Mutating a nanobody against a cyclic nucleotide-binding domain

The target is a cyclic nucleotide-binding domain-containing protein from Chloroflexota.

Target sequence: MSNQVRVFESSTDGENIAAGHVIFSQGDHGDKMYAVQSGEVDILFNGKVVETVGEGGIFGEMAIIDEAPRSAGAVARTDCKIVPVDQKRFLYMVQNTPFFAISVMRVISQRVRKLDRLSYESEQK

Starting nanobody, numbered sequentially: QVKLEESGGGLVQAGGSLRLSCAASGRTVSILDVGWFRQTPGKERELVAAILGKGGDTHYADSVKGRFTISRDNAKSTVYLQMNSLKPEDTAVYYCAALDIARFSLYWGPGTQVTVSS

Structure prediction before any mutation:
């Protein structure tokens, strides 16, 4: 046992979300981020779709980072499966491997670059 | 479920080369972030090299840059670690790990021993 690393073998199947359903709205209080297991999720700033997130993407990550209200809304574009991740689960994964943190930061970094380009349009509220 | 199995370890003289393989079953390696880690007795596991997601971005520990190369073969669902110019300090058990962000799951292989003699 001590000389073997057990594979973390189970993944929780995602929650099914029907196309068109609002996952959360801009300005909501929330305490979870989400990973997209299948389907597509639209990210909305001030009513406009600014990004569509597919399999392997994450959204809602600011709920883990700070206590600020949701900076964007999220709506299922298609039928989706999404995996909810609270702060405890996020920190547990970071503790088990810093490699996880690098992977998440790359996804978030790409998101920030996209949002910086689009924030010009959202300056009007 | 993802299952990982390492192979290619063994005994080699300093200055030699080995190629480690990490075969994945259950999901393709093209959608996983895969890393090689190593551990010596009494120390924590350290990241050696990683290949990330669809883009295939790579990362290396400073101690192995220029000597080790990580790559993958999506058709064989296998990630490789080519280890050149091996040093006795590279002696360790090498583990493959795979992160499936879409399912928020981390998987580890059982490990393969690499021993570099002077």
């Amino acid at each position: 046992m001590s000389n073997q690393v057990r594979v973390f073998e189970s993944s929780t199947d995602g929650e099914n979300i029907a196309a068109g359903h609002v996952i959360f709205s801009q300005g909501d209080h929330g305490d979870k981020m989400y990973a997209v297991q299948s389907g597509e999720v639209d990210i909305l700033f001030n009513g406009k779709v600014v990004e569509t997130v597919g399999e392997g993407g994450i959204f809602g990550e600011m709920a883990i980072i700070d206590e600020a209200p949701r900076s964007a809304g999220a709506v299922a574009r298609t039928d989706c499966k999404i995996v909810p991740v609270d702060q405890k689960r996020f920190l547990y994964m970071v503790q088990n491997t810093p490699f996880f943190a690098i992977s998440v930061m790359r996804v978030i970094s790409q998101r920030v670059r996209k949002l910086d380009r689009l924030s010009y349009e959202s300056e009007q509220k | 479920q993802v299952k990982l199995e390492e192979s290619g370890g063994g005994l080699v003289q300093a200055g030699g080369s080995l190629r480690l393989s990490c075969a994945a079953s259950g999901r393709t390696v093209s959608i996983l972030d895969v890393g090689w880690f190593r551990q010596t007795p009494g120390k924590e596991r350290e990241l050696v090299a990683a290949i990330l997601g669809k883009g295939g971005d790579t990362h290396y520990a400073d101690s192995v840059k220029g000597r080790f190369t990580i790559s993958r073969d999506n058709a064989k669902s296998t990630v490789y670690l080519q280890m050149n110019s091996l040093k006795p300090e590279d002696t360790a058990v090498y583990y493959c790990a795979a992160l499936d962000i879409a399912r928020f799951s981390l998987y580890w292989g059982p490990g393969t021993q690499v021993t570099v003699s002077s």

All structures and effects here are computed predictions, and none has been confirmed by experiment.

Q: What does G35W do in the nanobody's CDR1?

A: It is expected to hurt. G35 only grazes target F99, and the tryptophan variant cannot be placed reliably on the target. There may be too little room for a large ring.

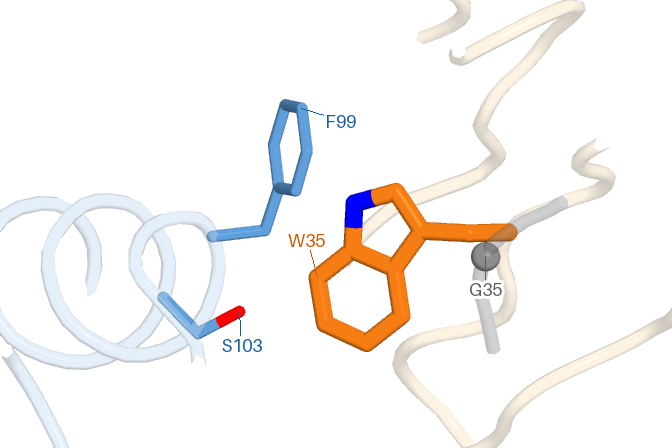
G35W near target F99 and S103, with the old side chain gray, the new one orange and target residues blue. The close-ups each come from a single predicted structure, whose polar contacts are dashed; only those that persist from model to model count as bonds in the text.

Q: How does A102Y in CDR3 fare?

A: It underperforms in silico. A102 lies lightly against target A35, V36, Q37, E55, G56 and V83. With tyrosine the binding mode is uncertain, suggesting that this spot suits something small.

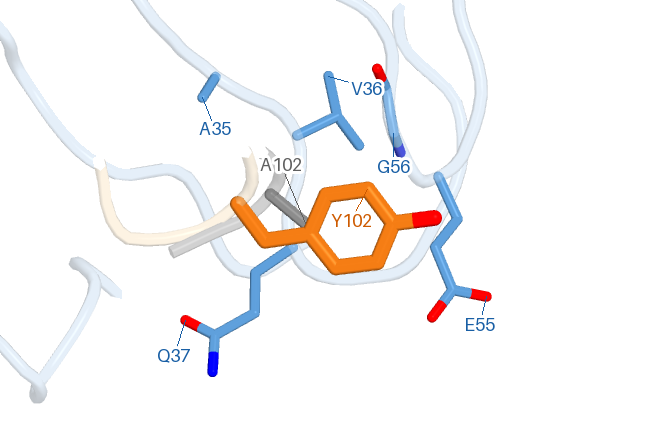
A102Y with target A35, V36, Q37, E55 and G56.

Q: What about F104G with S105E, both in CDR3?

A: The pair is predicted to be roughly neutral, so the parent stays. Binder F104 nestles against target V85, R89, F90, M93 and F100, with a backbone hydrogen bond to R89, while S105 brushes target F8. Glutamate might offset the missing ring, but the variant's placement is too uncertain to tell.

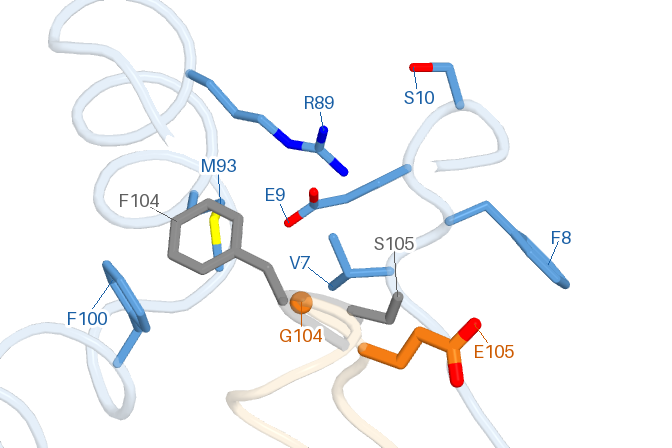
F104G and S105E with target F8, R89, M93 and F100.

Q: And G35R together with A102R?

A: This is a predicted loss. Small residues skimming target F99 and the patch around V36 become long and charged, and no dependable complex emerges. Either arginine could be crowding the interface.

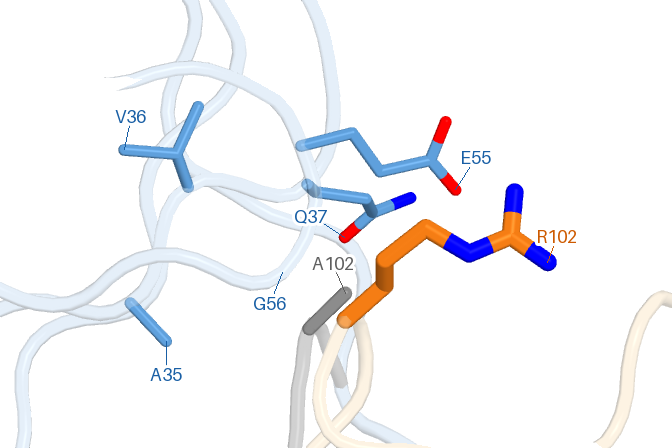
A102R, laid onto the parent's pose, with target V36, Q37 and E55.

Q: What happens with I101L in CDR3?

A: It makes little difference in silico and is not kept. I101 rests against target helix residue S103. Leucine has the same size with different branching, but its contacts cannot be read reliably here.

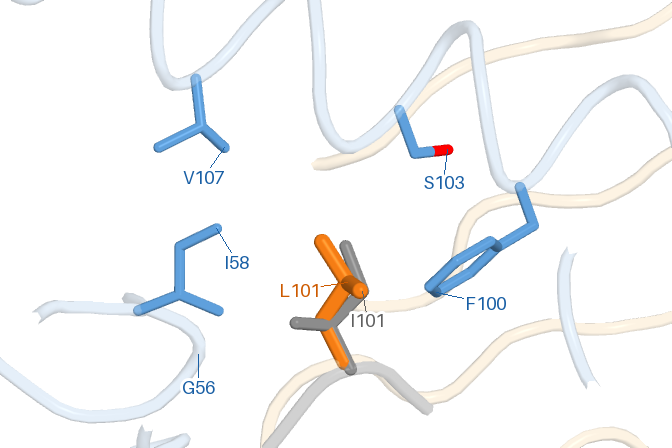
I101L with target I58, S103 and V107.

Q: How do A102D and Y107R do together in CDR3?

A: They are predicted to be deleterious, and the docking is uncertain. Binder Y107 has no consistent target partner. Aspartate at 102 would bring negative charge near target E55, a possible cost, though either mutation could be responsible.

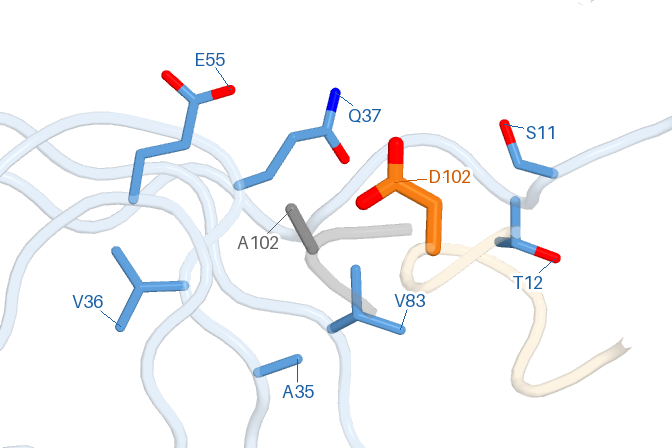
A102D, laid onto the parent's pose, with target A35, Q37, E55 and V83.

Q: What comes of L52D in CDR2 with A102V?

A: The combination is expected to hurt. Binder L52 leans on target F99 and R106. Aspartate might pair with the arginine but would give up nonpolar contact, while valine adds bulk at 102. With no trustworthy pose, the effects cannot be separated.

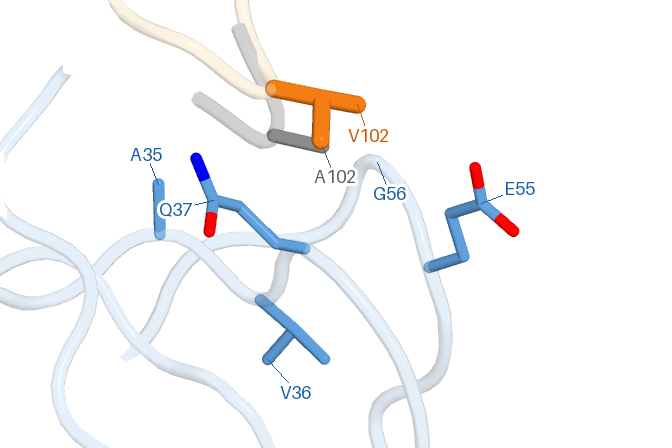
A102V with target A35, V36, Q37 and E55.

Q: What about L99Y with F104N in CDR3?

A: This variant underperforms in silico and has no clear binding mode. Binder L99 and F104 both touch target F100. Adding polar groups beside that greasy helix surface may be unfavorable.

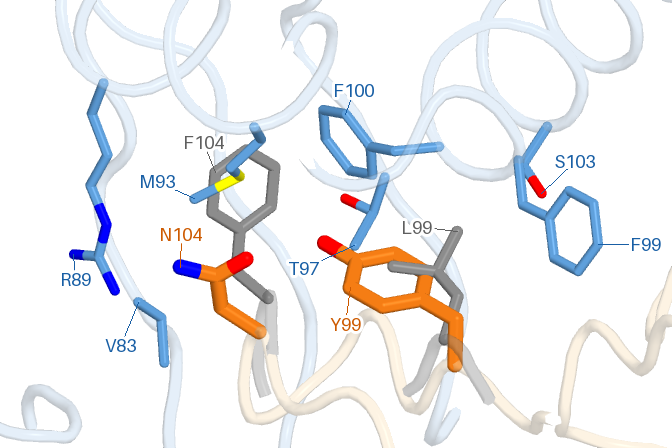
L99Y and F104N with target M93, F99 and F100.

Q: What does F104Y do alone?

A: It gives a predicted loss. The phenylalanine sits among target V85, F90, M93 and F100, where an extra hydroxyl may lack room or a hydrogen-bond partner. The variant's uncertain geometry leaves this an inference.

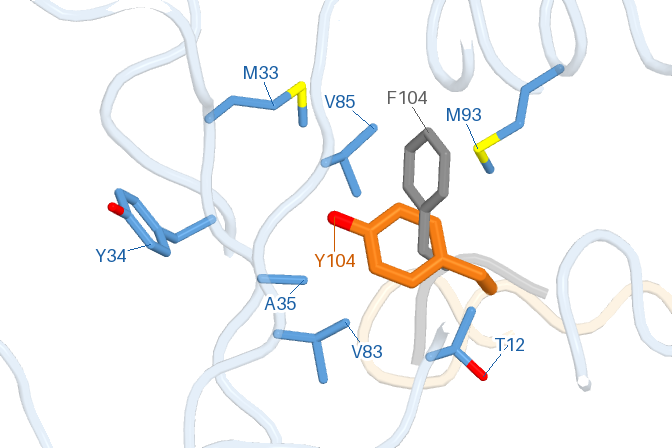
F104Y with target M33, V83, V85 and M93.

Q: How does S105D fare?

A: It brings a large predicted gain and becomes the parent. Where serine only brushed target F8, aspartate forms salt bridges with target R6 and R89, so charge complementarity is a likely reason. New hydrogen bonds also join binder L4's backbone to target Q4, binder H59 to target R106, and the backbones of binder L106 and target V7.

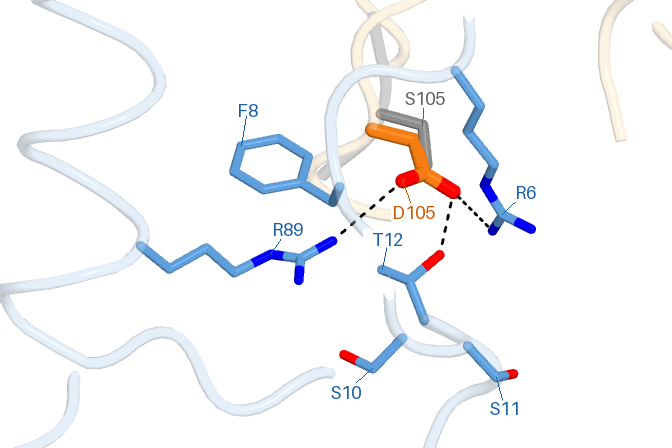
S105D with target R6, F8 and R89.

Q: What does A102Y do on this parent?

A: It is predicted to be strongly deleterious. The alanine still lies close to target A35, V36, Q37, G56 and V83, and tyrosine again leaves the complex ill defined, consistent with limited space.

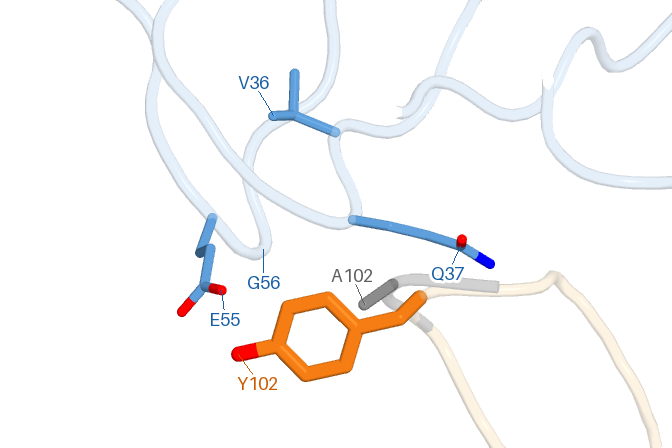
A102Y with target V36, Q37, E55 and G56.

Q: And I101L, with D105 in place?

A: This time it is expected to help, and it is carried forward. Isoleucine touched target S103 and V107, whereas leucine reaches target I58, perhaps a better nonpolar fit. The gain comes despite binder H59 losing its hydrogen bond to target R106. A mutation's effect can depend on its parent.

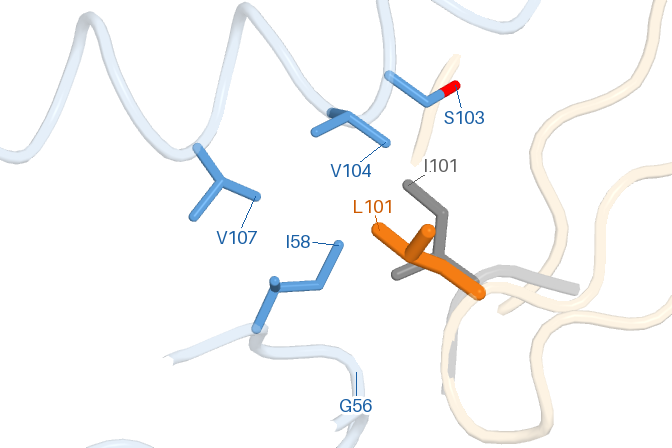
I101L with target I58, S103 and V107.

Q: What happens with I31D in CDR1 and L99P in CDR3?

A: The pair outperforms in silico, and both are kept. Binder I31 grazed target E55, and D31 has no steady partner. Binder L99 touched target F100, while proline meets F99, F100 and S103, and its rigid ring may steady the loop.

The nanobody also shifts. Its D33 and F37 leave target F100 for F99 and T97 respectively, and D33 replaces binder D57 in a salt bridge with target R106. Neither mutation can be credited alone.

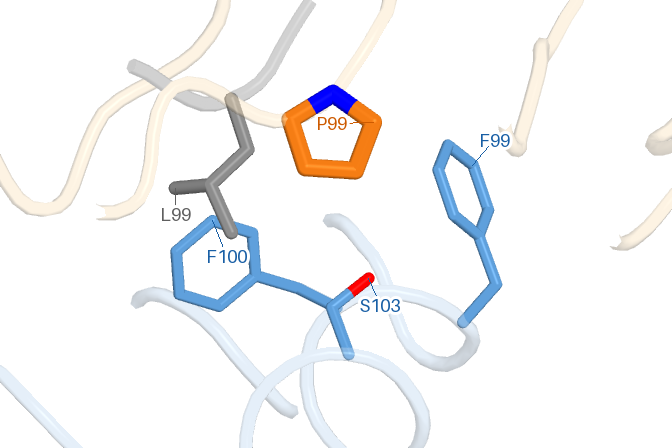
L99P with target F99, F100 and S103.

Q: How about A102F with F104D?

A: The predicted loss is large, and no reliable pose remains. Binder F104 now lies among target M33, V85, R89, F90, M93, F100 and V104. Burying a charge there could be costly, as could forcing a ring into the snug site at 102.

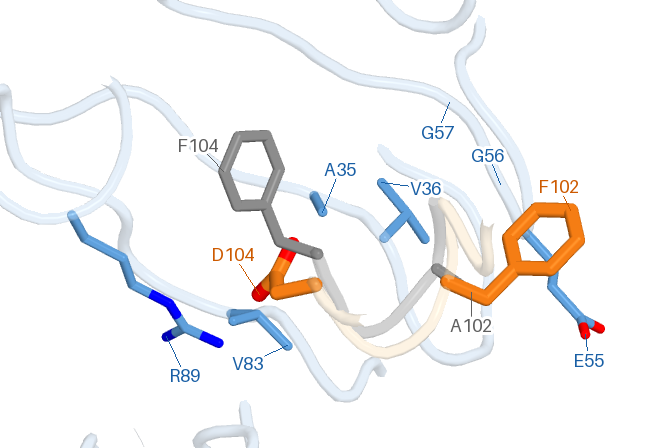
A102F and F104D, laid onto the parent's pose, with target A35, V36, V83 and R89.

Q: What do L101Y and A102L do together?

A: They are expected to hurt badly. In this parent, L101 fits against target F100, S103 and V104, with A102 beside V36 and G56. Enlarging both may overfill the space, although the variant is too poorly placed to show a clash.

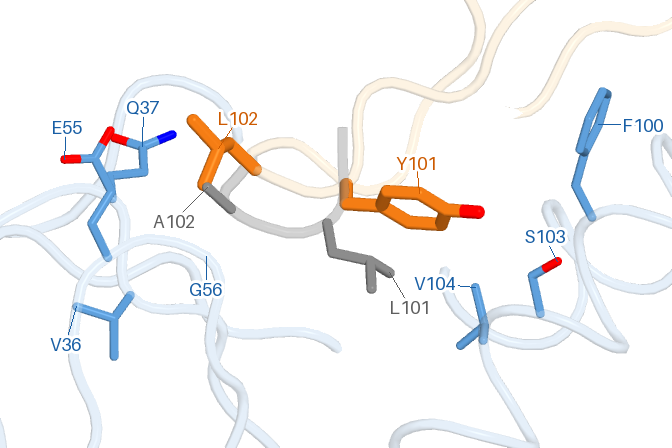
L101Y and A102L with target V36, G56, F100 and V104.

Q: What about T28S in CDR1 with G53A in CDR2?

A: They are predicted to be beneficial and join the parent. Binder position 28 makes no lasting target contact before or after, and G53's faint touch on target R106 disappears with alanine. The contacts do not explain this gain.

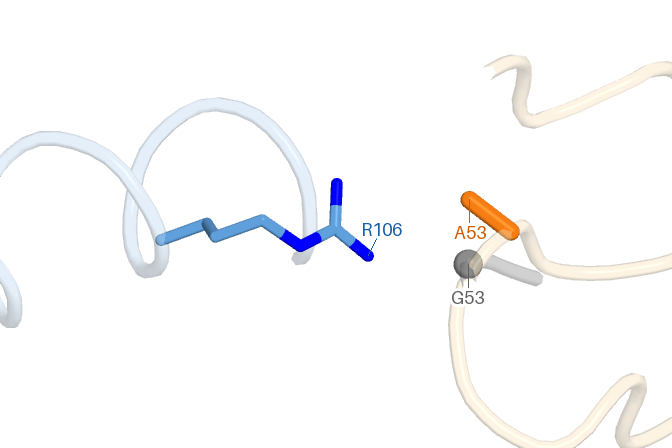
G53A with target R106.

Q: How does R103Y with F104G fare in CDR3?

A: It underperforms sharply in silico, with no dependable placement. Binder R103 lies against target Q37, F104 fills the hydrophobic patch, and both backbones hydrogen-bond to target R89. Losing the ring may matter, but an earlier variant with F104G and S105E was neutral, so R103Y or the changed parent may contribute.

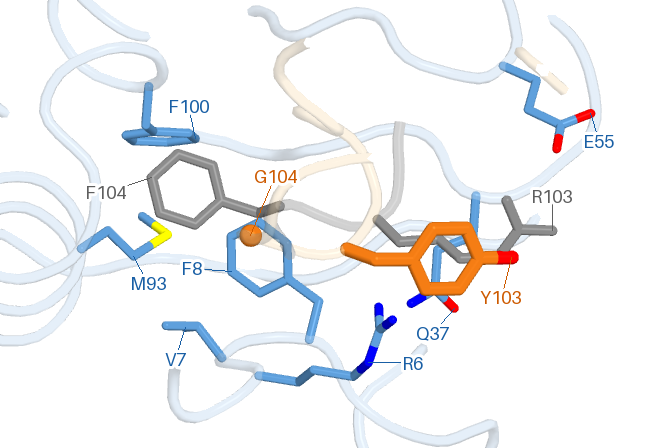
R103Y and F104G with target Q37, M93 and F100.

The best design carries T28S, I31D, G53A, L99P, I101L and S105D. It far outperforms the start in silico, and its interface is predicted with confidence.

Final sequence: QVKLEESGGGLVQAGGSLRLSCAASGRSVSDLDVGWFRQTPGKERELVAAILAKGGDTHYADSVKGRFTISRDNAKSTVYLQMNSLKPEDTAVYYCAAPDLARFDLYWGPGTQVTVSS

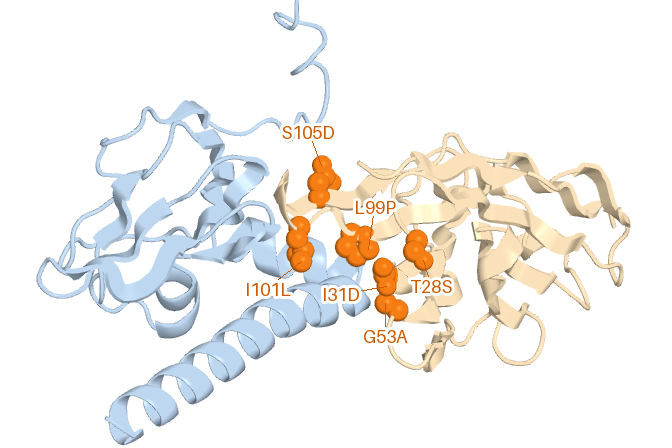
The final complex, with the target pale blue, the binder pale orange and side chains that differ from the start as orange spheres.

For this target, the predictions favor nonpolar cover across T97, F99, F100 and V104, supplied by binder F37, L47, A50, P99, L101 and L106. They favor phenylalanine at binder 104, against target M33, V85, F90, M93 and F100, with the backbone at 103 and 104 hydrogen-bonding to target R89.

Acidic residues near the target's arginines also look useful. Binder D33 pairs with target R106 and hydrogen-bonds to S103. Aspartate at 105 gave the largest predicted step, although its salt bridges are not among the final model's main contacts.

The predictions argue against enlarging binder G35 or A102 and against polar replacements for F104. Every such variant fared worse, though many carried a second mutation, so the clearest evidence comes from G35W, A102Y and F104Y.